Shaping a nanobody interface against the putative HNH nuclease YajD

The site on YajD, a putative HNH nuclease from Bacillaceae, posed a problem of mixed chemistry. Acidic, basic and nonpolar side chains lay close together across helices, loops and a strand. A binder had to cover the nonpolar surface while offering partners to any charged groups that it took out of water.

Target sequence: MELQRIKELIREDNLVKFYQCPAWYGNNGIRQQALERDNYECQECKRQGKVSPAQNVHHLKEVKDFPELALVLDNTESVCINCHNKEHKRLEKYIRKKKPKFWNDERW

Starting nanobody (VHH): QLQLVESGGGLVQAGGSMRLSCAASGTTDSLLMGWHRQAPGKQRELVAKIAEDIINYDDSVKGRFTISRDNTKNTVYLQMNSLKVEDTAVYYCAAAYIRRRDPPYWGQGTQVTVSS

All structures and changes in binding came from computation, not from measurement. Residues were numbered sequentially along each chain, rather than by an antibody scheme. Each step was compared with the baseline, the best design up to that point.

Step 1. The binder received S to H at position 30 in CDR1 and I to N at position 54 in CDR2. S30 had grazed target D74, and I54 had rested against target E68. Predicted binding was essentially unchanged, and the baseline stayed. Both new residues kept those contacts, suggesting that neither depended on a particular side chain. Elsewhere, binder R99 took over target L60 from binder R101 and formed a salt bridge with target E77.

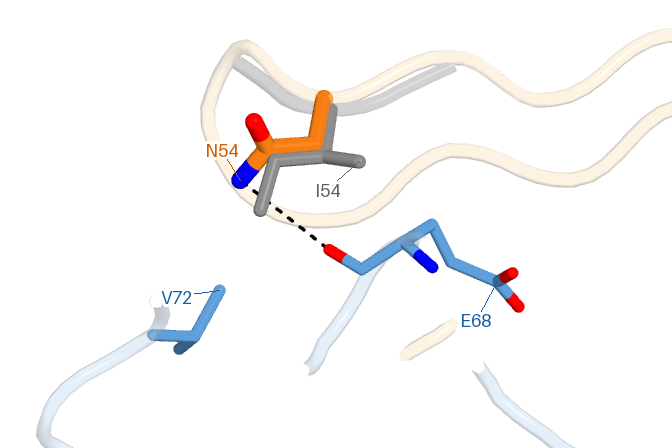
I to N at position 54, with the old binder laid onto the new pose, the old side chain gray, the new one orange, and target E68 and V72 blue. These views use one predicted model apiece and draw its polar contacts as dashes; some don't hold up in repeat predictions, and the text doesn't count them.

Step 2. The replacement was I to T at position 55 in CDR2, where isoleucine had only brushed target L3. Predicted affinity increased, and the variant became the baseline. T55 touched L3 just as lightly, so its own contacts did not explain the gain. Binder S30 settled against target D74, and binder R99 replaced R101 against target L60, hinting at an indirect adjustment of the fit.

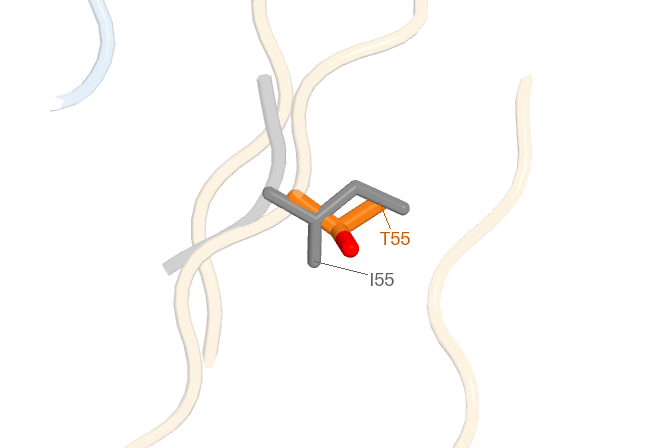
I to T at position 55, with the old binder laid onto the new pose.

Step 3. CDR1 received T to N at position 28, which had made no lasting contact with the target. Computed binding held level, and the replacement was not kept. N28 likewise found no steady partner, which probably made this exchange of small polar residues immaterial.

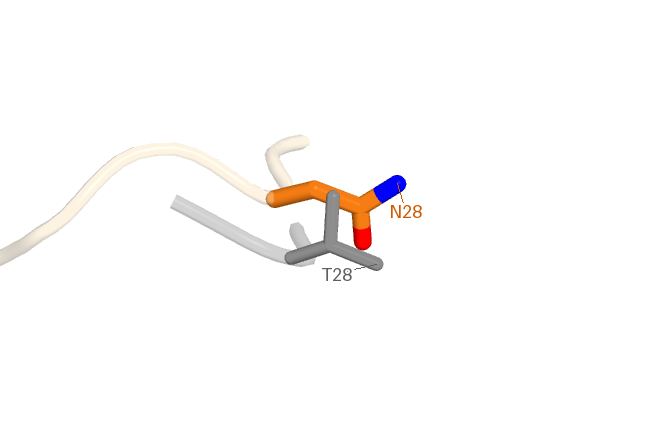
T to N at position 28, with no target residue near enough to draw.

Step 4. N to T at position 56 in CDR2 accompanied R to N at position 101 in CDR3. N56 had lain against target L3 and hydrogen-bonded to K7 and E68, while R101 had sat near the like charge of target R90. Computed binding went down, and the baseline stood. T56 lost both hydrogen bonds and merely skimmed L3, and N101 lightly touched target K61 and W103. Threonine was perhaps too short to span the two polar partners, although the effects of the replacements could not be separated.

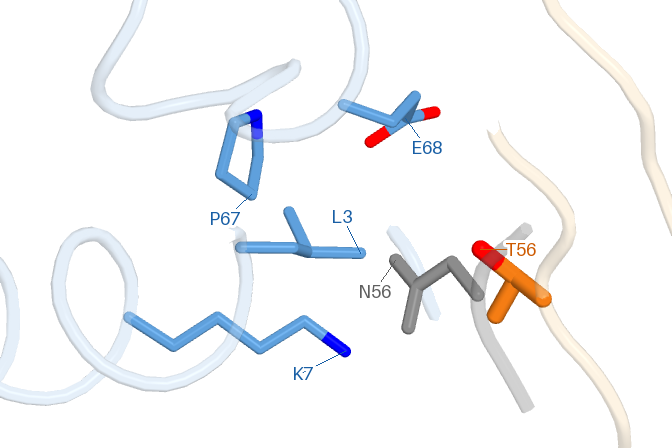
N to T at position 56, beside target L3, K7, P67 and E68.

Step 5. The replacement was K to Y at position 49 in CDR2. The lysine had contacted target E68 and W108 and formed a salt bridge with E68. Predicted binding was greatly reduced, so K49 was retained. The variant could not be placed reliably on the target. A rigid, neutral ring presumably could not stand in for a flexible chain that brought positive charge to the glutamate.

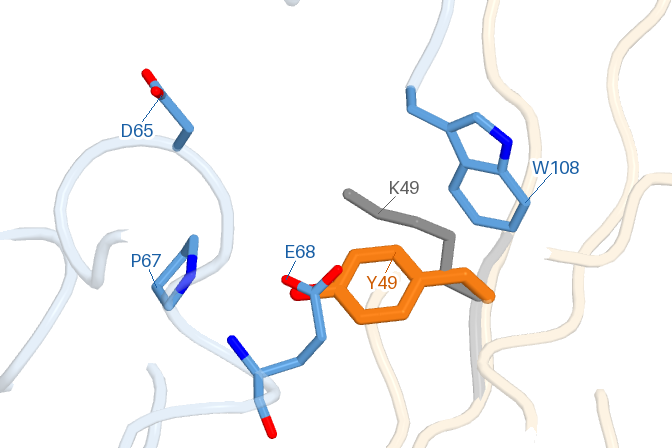
K to Y at position 49, laid onto the earlier pose, with target D65, P67, E68 and W108.

Step 6. CDR3 received R to D at position 99. Although near the positive target R37, the arginine had pressed against target L60 and D74, hydrogen-bonded to the backbone of D74 and T76, and formed a salt bridge with E77. The variant was far inferior by the score and was set aside. No dependable model of the complex emerged. Aspartate lacked the reach and hydrogen-bond donors of arginine, and its charge probably clashed with the acidic surroundings.

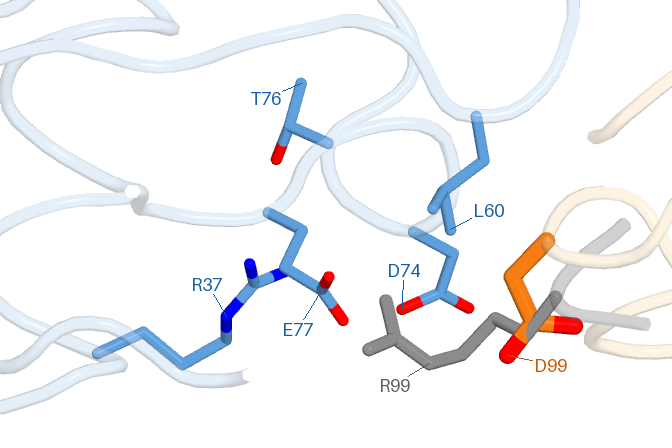
R to D at position 99, laid onto the earlier pose, with target R37, L60, D74, T76 and E77.

Step 7. A to N at position 51 in CDR2 was paired with P to F at position 103 in CDR3. A51 had faintly touched target L69 and V72, and P103 had grazed target W103. Predicted affinity decreased sharply, and neither replacement was kept. The binding arrangement was too uncertain to supply an explanation. Both side chains had grown, so crowding at either position was possible.

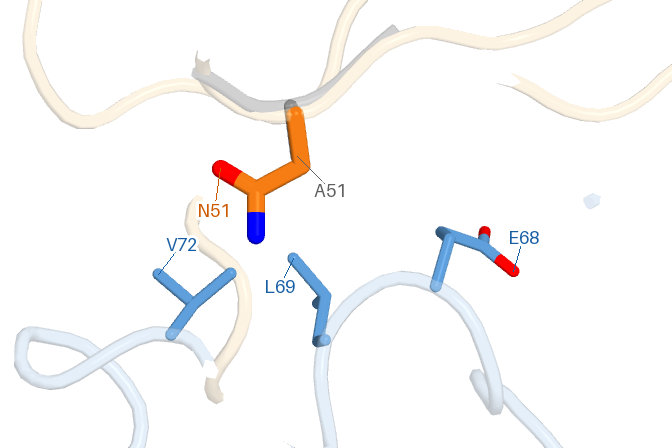
A to N at position 51, laid onto the earlier pose, with target E68, L69 and V72.

Step 8. The replacements were M to V at position 33 in CDR1 and R to I at position 99. M33 had brushed target W108, while R99 had engaged target L60, D74, T76 and E77. Computed binding went down steeply, leaving the baseline in place. New contacts could not be assigned with confidence. Isoleucine could supply neither the salt bridge nor the side-chain hydrogen bonds, a likely cause in view of step 6, though V33 may have contributed.

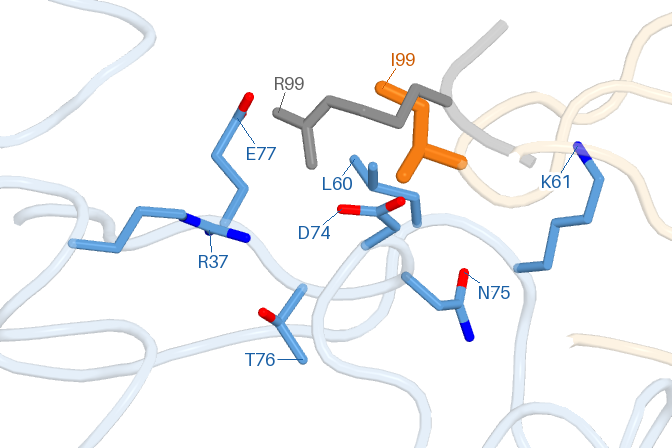
R to I at position 99, laid onto the earlier pose, with target residues including L60, D74, T76 and E77.

Step 9. CDR3 received A to L at position 96 and P to G at position 103. A96 had rested on target W108, and P103 had made only glancing contact with target W103. Predicted binding was improved, and both replacements joined T55 in the baseline. L96 reached target K61 and F66 as well as W108, and the backbone of binder I98 gained a hydrogen bond to K61. G103 had no steady partner. Leucine plausibly filled nonpolar space beside the aromatic rings, while glycine may have relaxed the loop, but neither was tested alone.

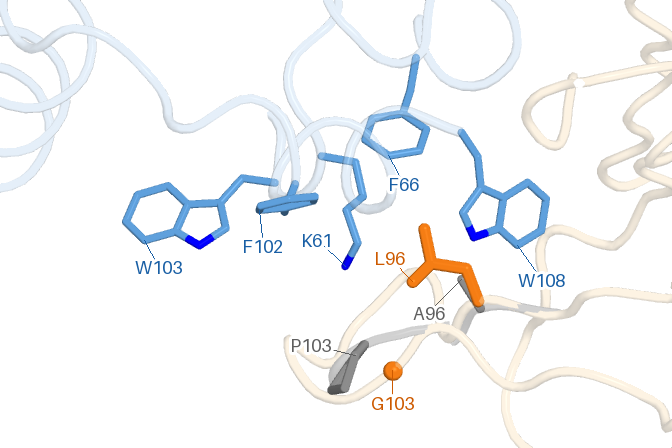
A to L at position 96 and P to G at position 103, with target K61, F66, F102, W103 and W108.

Step 10. The replacement was R to K at position 100 in CDR3, whose backbone had hydrogen-bonded to target K61. Predicted affinity stayed about the same, and arginine remained. K100 preserved both the bond and the positive charge, which probably accounted for the tolerance.

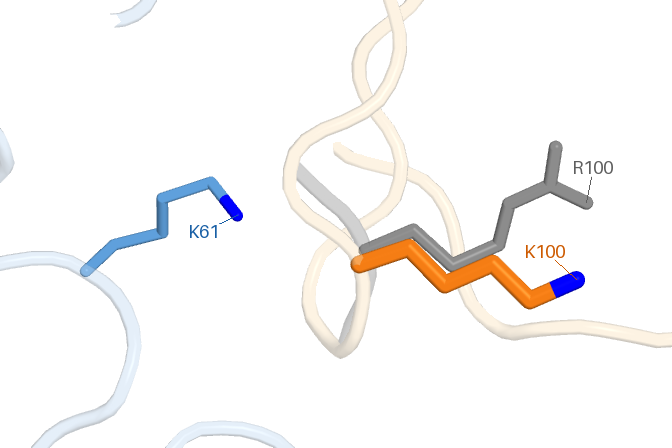
R to K at position 100, beside target K61.

Step 11. CDR2 received I to V at position 54 and N to D at position 56. Both old residues had lain against target E68, and N56 had also touched target L3 and hydrogen-bonded to K7 and E68. The variant was comparable by the score and was not adopted. V54 still met E68. D56 kept L3 and formed a salt bridge with K7 but lost E68, while binder H36 and L96 lost contact with target W108. The new charge pair may have offset these losses.

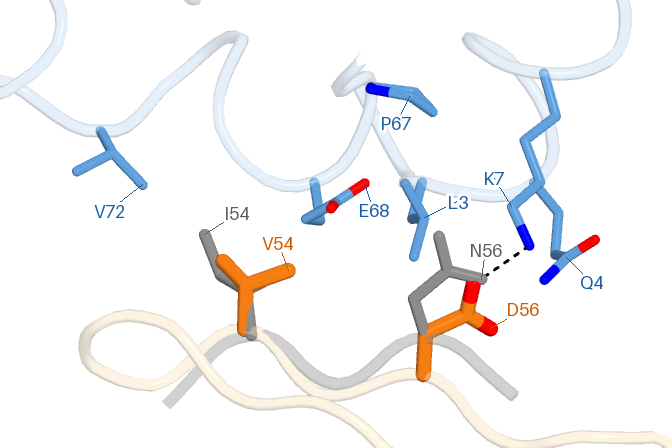
N to D at position 56 and I to V at position 54, with target residues including L3, K7, E68 and V72.

Step 12. The replacement was N to Y at position 56, where the amide had linked target K7 and E68 beside L3. Predicted affinity decreased greatly, and N56 stayed. Y56 managed only a faint contact with K7. The ring was probably too bulky for a space that had suited asparagine and aspartate.

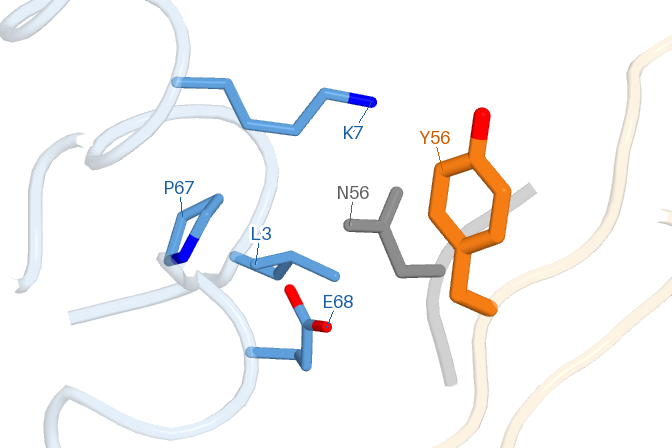
N to Y at position 56, beside target L3, K7, P67 and E68.

Step 13. S to T at position 30 came with R to Y at position 99. S30 had touched and hydrogen-bonded to target D74, and R99 had bonded to target E77 and the backbone of D74 and T76. Predicted binding was severely reduced, and the pair was dropped. The model gave no trustworthy placement. Loss of the arginine network was again the likeliest reason, although an effect of the added methyl group at position 30 could not be excluded.

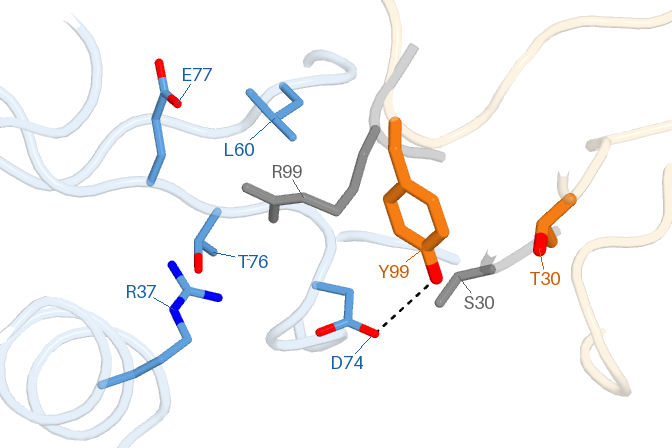
R to Y at position 99 and S to T at position 30, with target R37, L60, D74, T76 and E77.

Step 14. The binder received M to F at position 33 and E to D at position 52 in CDR2. M33 had skimmed target W108, and E52 had leaned on target V72. Computed binding showed no clear change, so the baseline stood. F33 still only grazed W108, and the shorter D52 kept a light touch on V72. Both positions appeared peripheral to the interface.

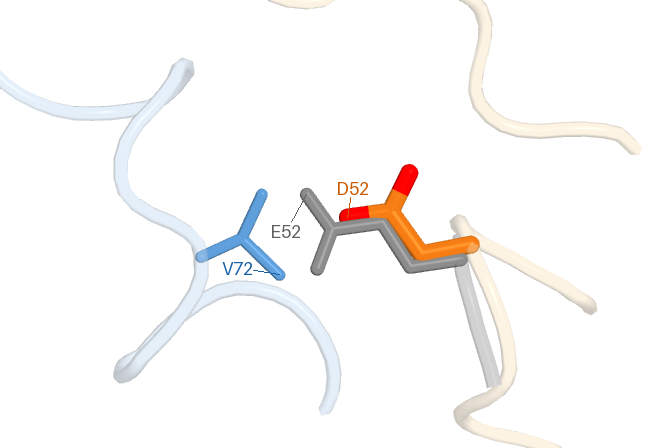
E to D at position 52, beside target V72.

Step 15. The replacements were L to A at position 96 and R to Y at position 100. L96 had contacted target K61, F66 and W108, and the R100 backbone had bonded to K61. By the score, the variant was far inferior, and it was discarded. A96 reached only W108, whereas Y100 kept the backbone bond. This pointed to lost leucine packing, though tyrosine's bulk or lack of charge may also have mattered.

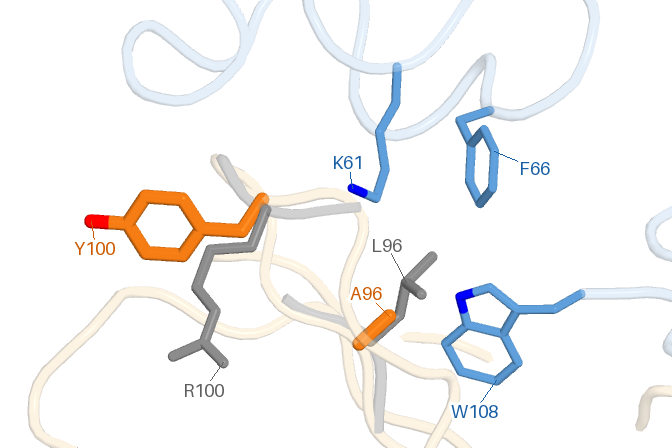
L to A at position 96 and R to Y at position 100, with target K61, F66 and W108.

Step 16. CDR3 received A to L at position 95 and P to Y at position 104. A95 had lightly touched target W108, and P104 had sat against it. Computed binding went down by a wide margin, and neither replacement was retained. L95 had no lasting target contact, and Y104 merely brushed target F66. Binder L32, H36 and K49 also lost W108, suggesting that one or both larger residues had disrupted the pocket around this tryptophan.

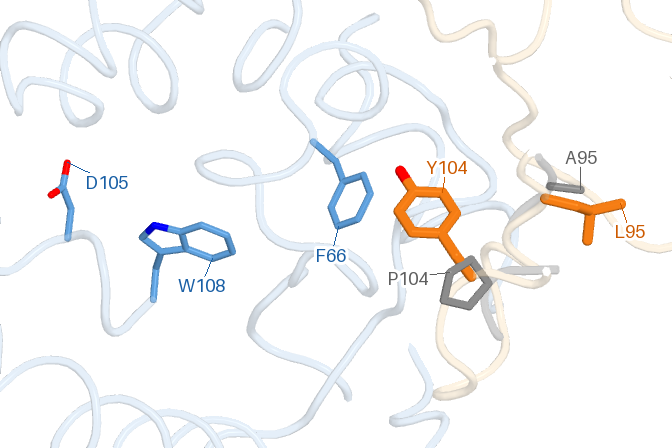
P to Y at position 104 and A to L at position 95, with target F66, D105 and W108.

Step 17. N to I at position 56 was combined with R to V at position 100. N56 had contacted target L3, K7 and E68, and the R100 backbone had bonded to target K61. Predicted binding was reduced, and the baseline held. I56 rested against L3 and E68 but made no hydrogen bonds, while V100 kept its backbone bond. The missing polar contacts at position 56 were a plausible cause, though not an isolated one.

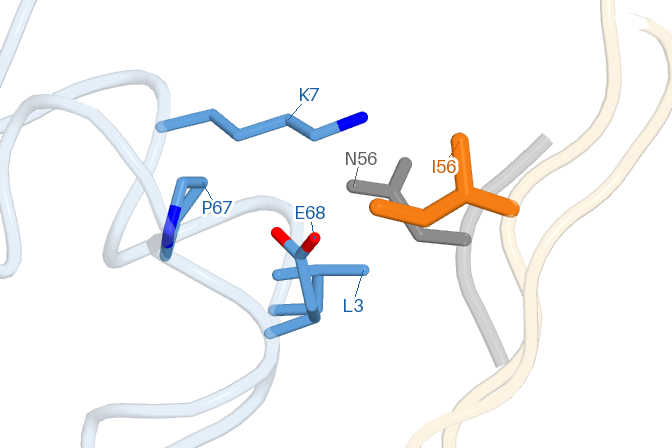
N to I at position 56, beside target L3, K7, P67 and E68.

The best design was the baseline from step 9, carrying T55, L96 and G103. It was far superior to the start by the score, and its interface was predicted with confidence.

Final sequence: QLQLVESGGGLVQAGGSMRLSCAASGTTDSLLMGWHRQAPGKQRELVAKIAEDITNYDDSVKGRFTISRDNTKNTVYLQMNSLKVEDTAVYYCAALYIRRRDGPYWGQGTQVTVSS

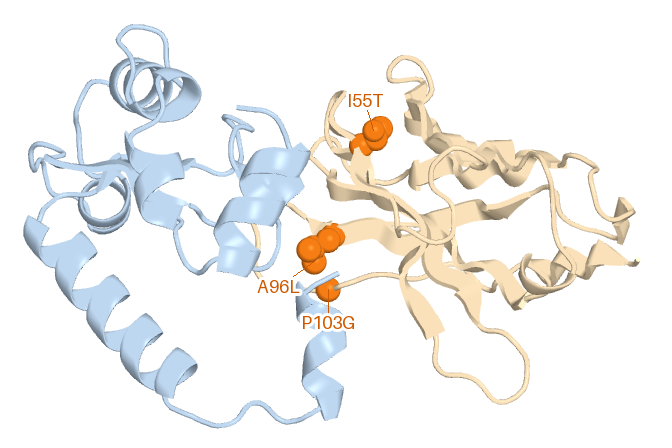
The final complex, with the target pale blue, the binder pale orange and the side chains that differ from the start as orange spheres.

The predictions favored two long, positive binder side chains: K49 against target E68, and R99 against target E77 and the neighboring backbone. They favored a compact polar residue at position 56, asparagine or aspartate, able to reach target K7. Around target F66 and W108, they favored nonpolar packing from binder L32, L96 and P104, with L96 accompanied by G103. Binder I98 covered target L69, D74 and N75, and the CDR3 backbone held target K61. Threonine was preferred to isoleucine at position 55, for no evident direct reason.

The predictions argued against replacing K49 or R99 and against an aromatic or nonpolar residue at position 56. They also disfavored added bulk at positions 51 and 103, or at 95 and 104, although those replacements were tested only in pairs.